Side-chain edits in a minibinder against the Klebsiella TolA C-terminal domain

The surface covered by the binder consisted mainly of one face of a long helix near the target's N-terminus and the exposed edge of the neighbouring C-terminal strand. The target was a cell envelope integrity TolA C-terminal domain-containing protein from Klebsiella, and the binder was a 90-residue minibinder. All structures and binding effects described here were predicted by computation, not measured.

Target sequence: SDQSPQANVSRYLTQVQRAIFAKIDQPASWQGQKCSVRLTLQRDGTVHNPAVESGDPALCAAVMSALNEAKIPPAPDEKTYQTSSHVVLDFR

Starting design: MKLKKKKKADFFFAFYYNEETHEYYLYIYDFFFNLLYFYEGDDGGGEDDLEEFAEEYVKENPHYDYMFFKVRFENNPYAYYFHIFFYVVD

Modelled complex:
């Protein structure tokens, strides 16, 4: 159902994905490259302590820049925030 | 509206998978994040099946390209969301 806790997390993480993607330059040029970044999302959508875990240095620089510029919305509820706050994001 | 067209998807695919329970859910959203489609299964393909789907989808829909995002959780190493972001290209 679209009202379950999993659905709320799914919708929020999709919004997060769009906000970050909006700030990635030339995503099609990264074919075959990967980047993994660890971060903490705050309740208000602010990104704390983003750190590259692994990946192509150029792609990761673009991802880190996008994370700095992204306009990530606040989590819609406390449960979604707690579920999605401590994450590793893999980009490819 | 060219910037919106290049950076705006008509819909989003989000896939939840739990490696421990083998549950998976597929969510399809419109641009406003309204849920358009929901599927629940207990026989999950993996990330590779979703990548194959995305590749086949853009072959059949050449005005789209895609990017993958995977979200792993520090507090639940068996679950992840795998996101396919389809967007319009020139």
């Amino acid at each position: 159902s679209d009202q379950s806790p999993q659905a709320n997390v799914s919708r929020y993480l999709t919004q997060v994905q769009r906000a970050i993607f909006a700030k990635i330059d030339q995503p099609a040029s990264w074919q075959g490259q990967k980047c993994s970044v660890r971060l903490t999302l705050q309740r208000d959508g602010t990104v704390h302590n983003p750190a590259v875990e692994s990946g192509d240095p150029a792609l990761c620089a673009a991802v880190m820049s996008a994370l700095n510029e992204a306009k990530i919305p606040p989590a819609p509820d406390e449960k979604t925030y707690q579920t999605s706050s401590h994450v590793v994001l893999d980009f490819r | 509206m060219k910037l919106k067209k290049k950076k705006k998807a008509d819909f989003f695919f989000a896939f939840y998978y739990n490696e421990e329970t083998h549950e998976y859910y597929l969510y399809i959203y419109d641009f406003f994040f309204n849920l358009l489609y929901f599927y629940e299964g207990d026989d999950g393909g993996g990330e590779d099946d979703l990548e194959e789907f995305a590749e086949e989808y853009v072959k059949e829909n050449p005005h789209y390209d895609y990017m993958f995002f995977k979200v792993r959780f520090e507090n639940n190493p068996y679950a992840y969301y795998f996101h396919i972001f389809f967007y319009v290209v020139d």

In the starting design, binder residues F68, K70, R72 and E74, in and just after the fourth strand, formed backbone hydrogen bonds with target R92, D90, V88 and H86. A largely aromatic face of the binder's sheet covered the target helix from Q6 to F21, while binder E47 and E51 formed salt bridges with target R92. A script chose the edits, and each candidate was built on the best design so far.

(1) The T21E+F69G+Y78E variant was predicted to bind the target better than the starting design. Binder F69 had rested against target Q17, F21 and F91, whereas glycine only grazed Q17 and D90. Binder V71 now reached target Q17, binder K7 met target P27, and binder R72 gained a salt bridge with target E53. Removing the ring may have let the strand settle closer, but the new loop glutamates, although without steady target contacts, could also have contributed. All three edits were carried forward.

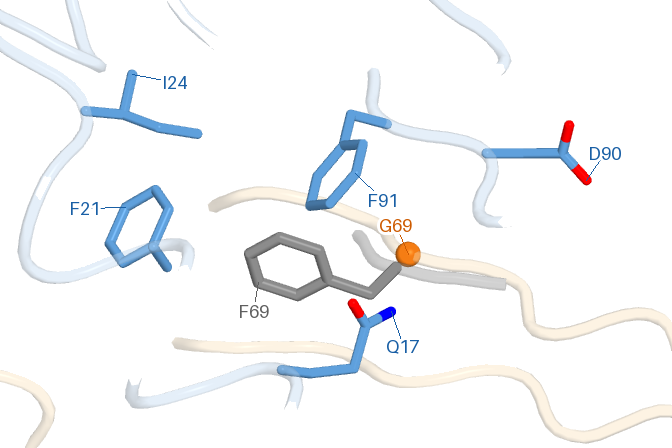
Binder edit F69G is shown with target Q17, F21, I24, D90 and F91, with the old side chain gray, the new one orange and target residues blue. These views use one predicted model apiece and draw its polar contacts as dashes; only those that persist from model to model count as bonds in the text.

(2) Judged against the best design so far, the A79S variant's predicted hold on the target was looser. Neither residue at this fifth-strand position made steady contact with the target. However, binder F12 lost target T14 and R18 to its neighbour F13, suggesting that the polar serine indirectly shifted the first strand. Alanine was retained.

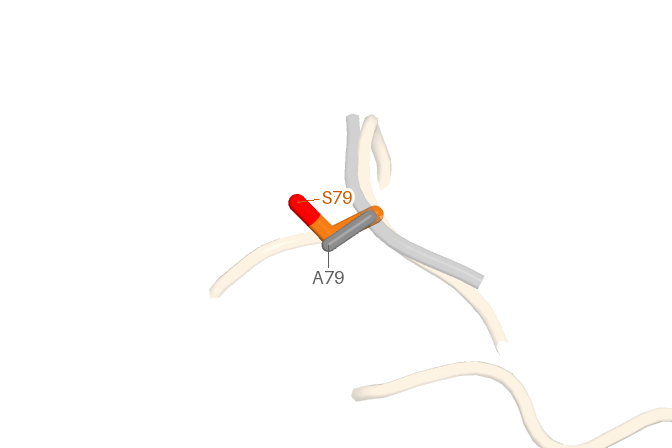
Binder edit A79S is shown, with no target residue near enough to be drawn.

(3) E74P+H83I was likely a setback. In the loop after the fourth strand, binder E74 had formed a salt bridge with target R38 and a backbone hydrogen bond with target H86. Proline, which has no charge or backbone NH, gave up both and lay against target V87 and V88. In the fifth strand, binder I83 kept target Q17 but lost the histidine's contact with L13 and hydrogen bond to T14. The effects could not be separated, and neither edit was kept.

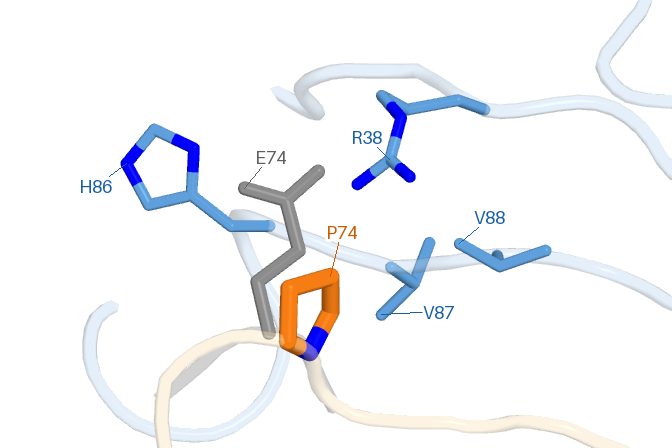
Binder edit E74P is shown with target R38, H86, V87 and V88.

(4) Carrying D65N+Y81Q, the modelled complex appeared less stable than that of the best design so far. Binder N65, in the fourth strand, gained a hydrogen bond to target Q31. In the fifth strand, Q81 lost the tyrosine's contact with target V9 and its hydrogen bond to the backbone of target Q6, and binder Y29 lost its hydrogen bonds to the helix. Poorer coverage of the helix may have outweighed the new bond, and the candidate was dropped.

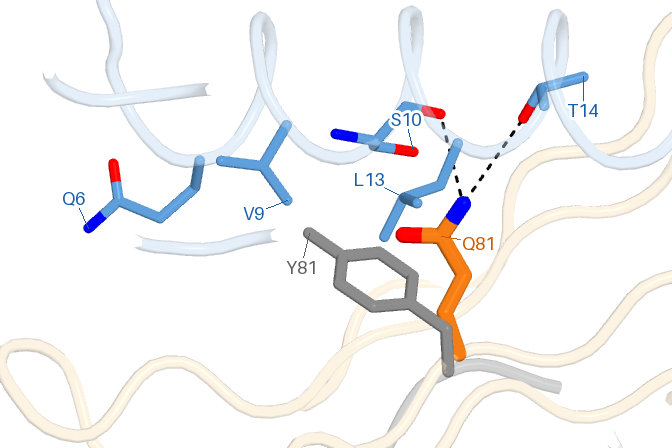
Binder edit Y81Q is shown with target Q6, V9, S10, L13 and T14.

(5) F33Y was computed to be an affinity-reducing change. This binder loop residue kept its contacts with target T14, Q15 and R18, and added contact with R11 and a hydrogen bond to R18. Elsewhere, binder Y81 lost a hydrogen bond to the backbone of target S10. The contacts did not clearly explain the decline, and phenylalanine stayed.

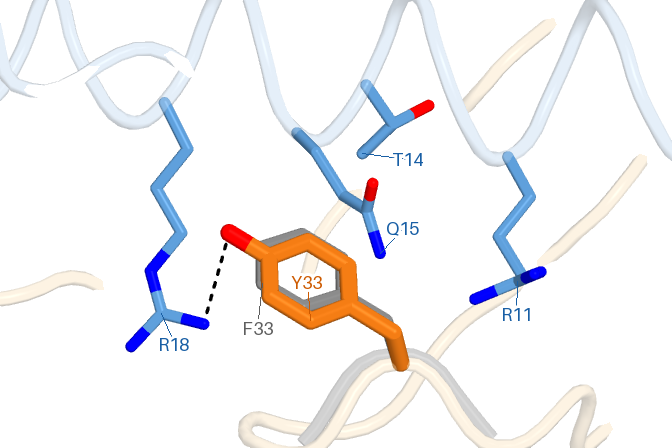
Binder edit F33Y is shown with target R11, T14, Q15 and R18.

(6) The H83M variant was predicted to bind the target worse than the best design so far. Methionine still touched target T14 and Q17, but lacked the histidine's contact with L13 and hydrogen bond to T14. Binder Y29 also drew away from target T14. The flexible side chain apparently offered too little packing to repay these losses, and it was not adopted.

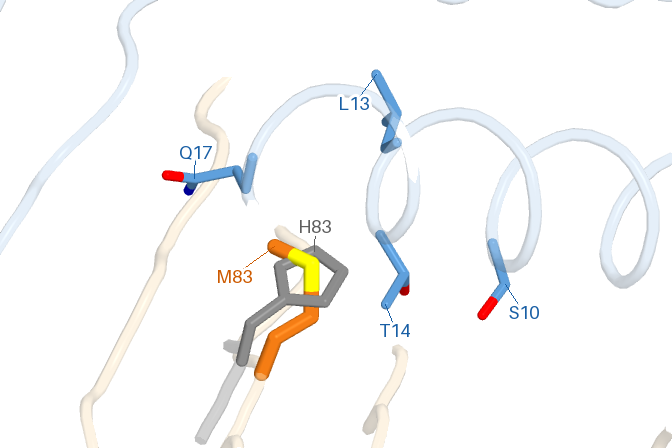
Binder edit H83M is shown with target S10, L13, T14 and Q17.

(7) Relative to the best design so far, the Y27F+E74P variant's computed hold on the target was firmer. Without its hydroxyl, second-strand residue F27 kept target A7 and S10 and also reached Q6. Binder P74 again traded the polar links to target R38 and H86 for nonpolar contact with V87 and V88. Because candidate 3 had the same proline, the accompanying edit evidently mattered, although neither was tested alone here. Both edits were carried forward.

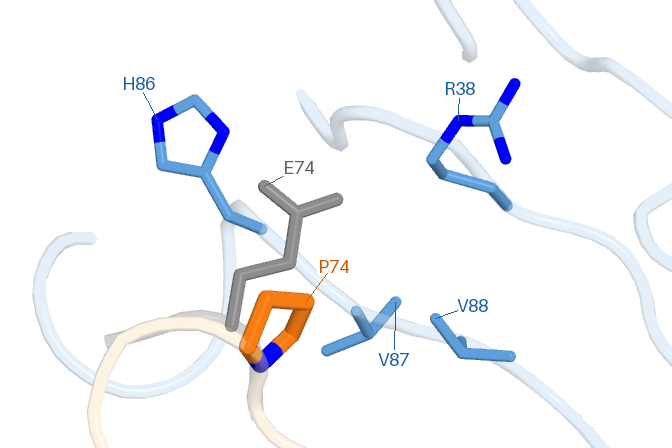
Binder edit E74P is shown beside target R38, H86, V87 and V88.

(8) F12S+A14V was likely a step backward. In the binder's first strand, F12 had lain across target T14 and R18, whereas serine offered only a hydrogen bond to R18. Binder V14, like the alanine before it, scarcely reached the helix. The backbone of binder residues 29 to 31 gained hydrogen bonds to target R18, but these seemingly did not make up for the ring and for a lost bond between binder H83 and target T14. The pair was discarded.

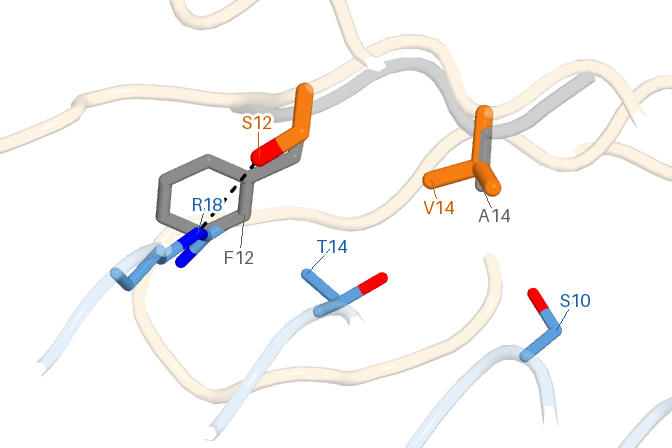
Binder edits F12S+A14V are shown with target S10, T14 and R18.

(9) With Y29F+M67E+N75D, the modelled complex appeared far less stable than that of the best design so far. Second-strand F29 lost the tyrosine's hydrogen bonds to target S10 and R11 and its contact with T14. Fourth-strand E67 kept target F21 but lost F91 and R92, while loop residue D75 gained a hydrogen bond to target H86. The backbone bond between binder F68 and target R92 also disappeared. With losses along both helix and strand, no single edit could be blamed, and none was kept.

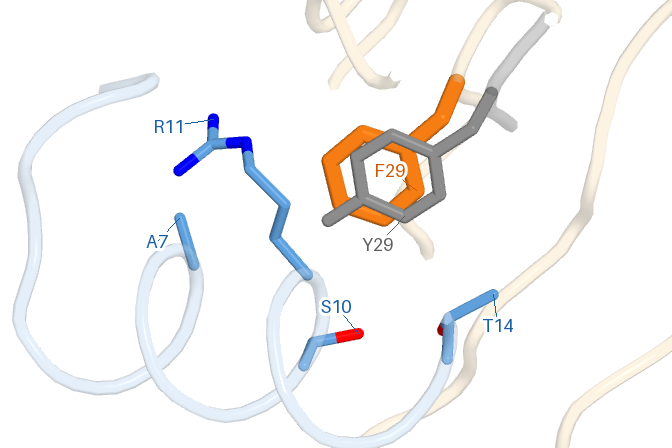
Binder edit Y29F is shown with target A7, S10, R11 and T14.

(10) Y29F+E51L was predicted to be an affinity-enhancing change. Binder F29 again lacked the hydroxyl's hydrogen bonds, but this time its ring stayed against target S10, R11 and T14. In the binder's helix, L51 replaced a salt bridge to target R92 with nonpolar contact, plausibly along the arginine's aliphatic stem. The bond between binder F68 and target R92 was lost here too, so its loss alone was unlikely to explain candidate 9. Both edits were carried forward, with their shares of the gain unresolved.

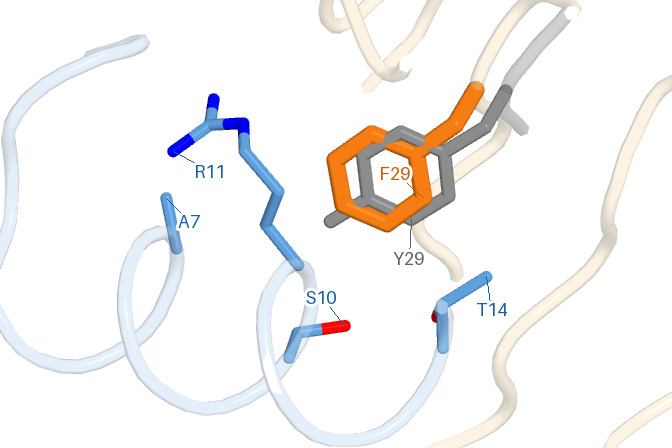
Binder edit Y29F is shown beside target A7, S10, R11 and T14.

(11) The F27L+L35K variant was expected to bind far worse than the best design so far. Binder F27 had covered target Q6, A7 and S10, but leucine merely brushed S10. Loop residue K35 lost the leucine's contact with target D2 despite its complementary charge. Binder F29 also lost its contacts with the helix, suggesting that this whole patch had loosened. Neither edit was retained.

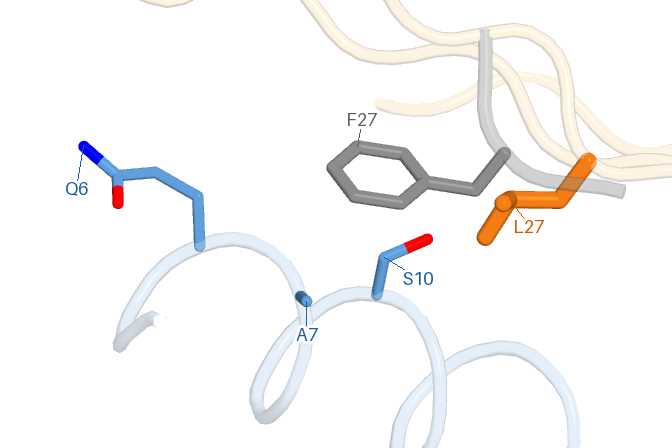
Binder edit F27L is shown with target Q6, A7 and S10.

(12) Against the best design so far, the M67E variant's predicted hold on the target was neither firmer nor looser. Glutamate kept the methionine's contact with target F21, presumably through its methylene groups, and lost the one with target P27. That contact therefore seemed to matter little in this design. Methionine remained in place.

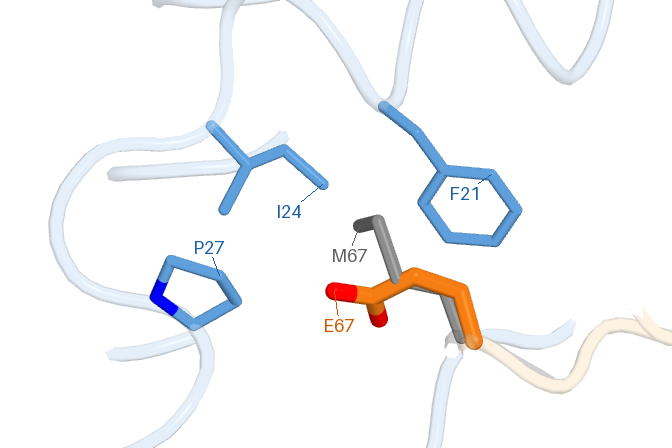
Binder edit M67E is shown with target F21, I24 and P27.

(13) D48W+N75H was likely a large setback. Position 48 in the binder's helix had no steady target contact before or after, and loop position 75 still only skimmed target H86. Elsewhere, binder F29 lost target T14 and binder L51 lost target R92. The bulky tryptophan may have disturbed the binder's helix, but the direct contacts did not account for the result. The candidate was set aside.

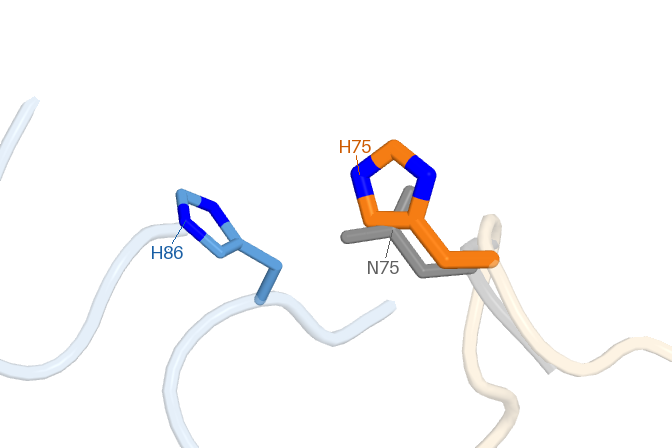
Binder edit N75H is shown with target H86.

(14) Carrying Y16F+P74G, the computed complex appeared much less stable than that of the best design so far. First-strand F16 touched target Q6 just as tyrosine had. Binder G74 restored the backbone hydrogen bond with target H86 but gave up the proline's contacts with V87 and V88, and binder F29, L51 and M67 also lost contacts. A more flexible loop was a plausible cause, although the missing hydroxyl at position 16 could not be excluded. Both edits were rejected.

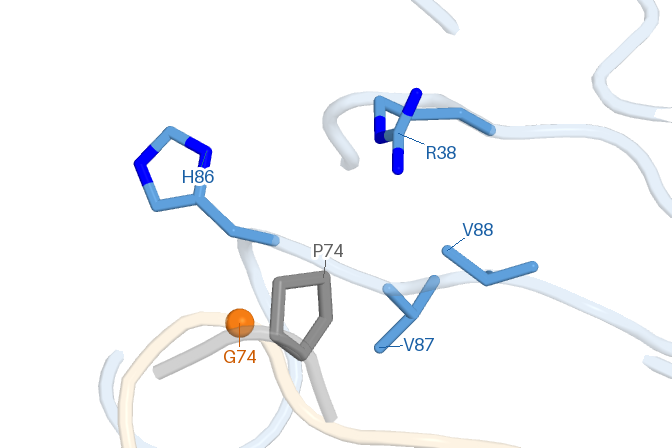
Binder edit P74G is shown with target R38, H86, V87 and V88.

(15) M67E+P74E was predicted to be a strongly affinity-reducing change. Binder E74 recovered its salt bridge with target R38 and backbone bond with H86, but left V87 and V88. Binder E67 behaved as in candidate 12, where it had been about neutral alone, which implicated P74E, either by itself or in combination. Proline's rigidity and nonpolar contact seemed worth more in this design than the polar links, and the pair was not kept.

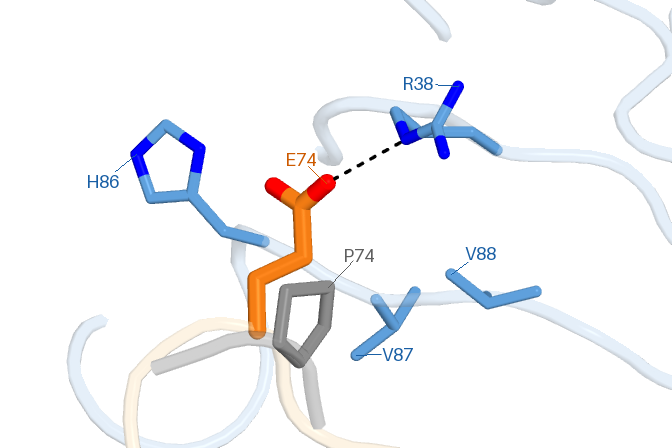
Binder edit P74E is shown with target R38, H86, V87 and V88.

(16) The F12H+Y25Q+G69H variant was predicted to bind far worse than the best design so far. Binder H12 kept target T14 and R18 and added a hydrogen bond to R18, and second-strand Q25 still touched target Q6. Binder H69 reached target F91 and hydrogen-bonded to Q17, while binder V71 lost its contact with that glutamine. Renewed bulk at position 69, or the cost of burying more polar groups, may have been responsible. None of the edits was carried forward.

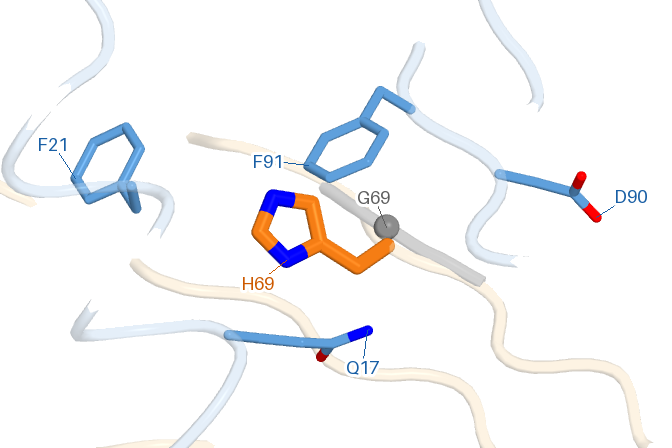
Binder edit G69H is shown with target Q17, F21, D90 and F91.

(17) Judged against the best design so far, the H83I variant's modelled hold on the target was firmer. Isoleucine lost the hydrogen bond to target T14 but kept contact with L13, T14 and Q17, and binder F68 regained its backbone bond with target R92. In candidates 3 and 6, the nonpolar replacements had failed to reach target L13. The edits accepted since then may have positioned the sheet so that isoleucine could meet this hydrophobic residue. The edit was kept.

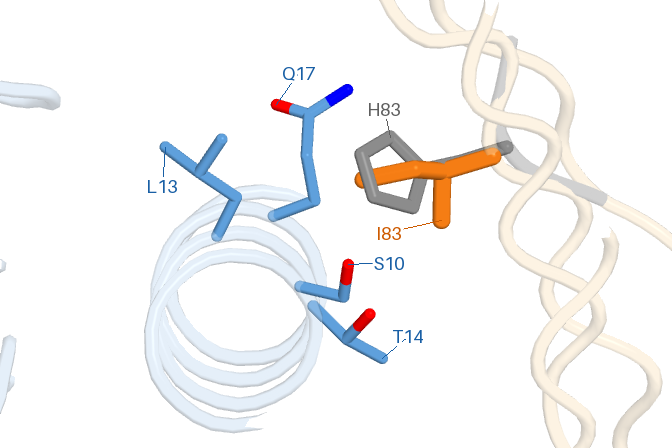
Binder edit H83I is shown with target S10, L13, T14 and Q17.

Candidate 17 was the best design overall, differing from the start by T21E+Y27F+Y29F+E51L+F69G+E74P+Y78E+H83I. It was predicted to bind far better than the starting design, and its interface was modelled with confidence.

Final design: MKLKKKKKADFFFAFYYNEEEHEYYLFIFDFFFNLLYFYEGDDGGGEDDLLEFAEEYVKENPHYDYMFGKVRFPNNPEAYYFIIFFYVVD

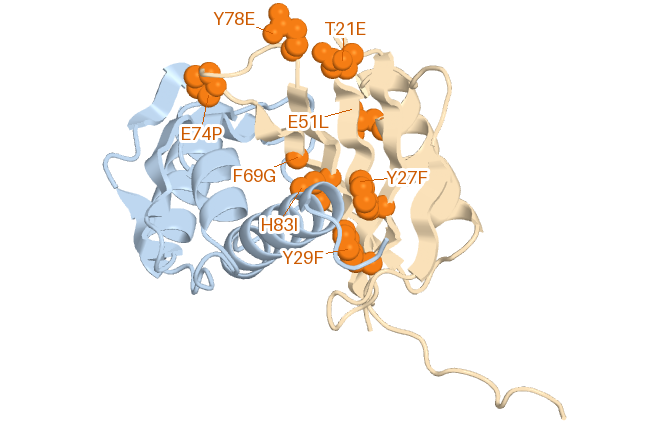
The whole final complex is shown with the target pale blue, the binder pale orange and the side chains that differ from the start as orange spheres.

Along the target's edge strand, the predictions favored backbone pairing through binder F68, K70 and R72, supported by nonpolar V71, F73 and P74 around target V87 to L89. Charged partners remained at the margins, with binder R72 against target E53 and D90, and binder E47 and D48 joining nonpolar L51 around target R92. Over the target helix, the favored design used aromatic rings at binder positions 12, 27, 29, 33 and 81, glycine at 69, and isoleucine at 83 where it could reach target L13. Binder position 67, beside target F21, accepted methionine or glutamate.

The predictions disfavored A79S, F33Y and H83M individually. They also disfavored combinations that replaced the helix-facing rings with smaller or more polar side chains, removed the established P74, or altered binder N75. Added hydrogen bonds and salt bridges often failed to compensate for lost packing, so the computed preference was for close, largely nonpolar coverage of the helix beside a paired strand.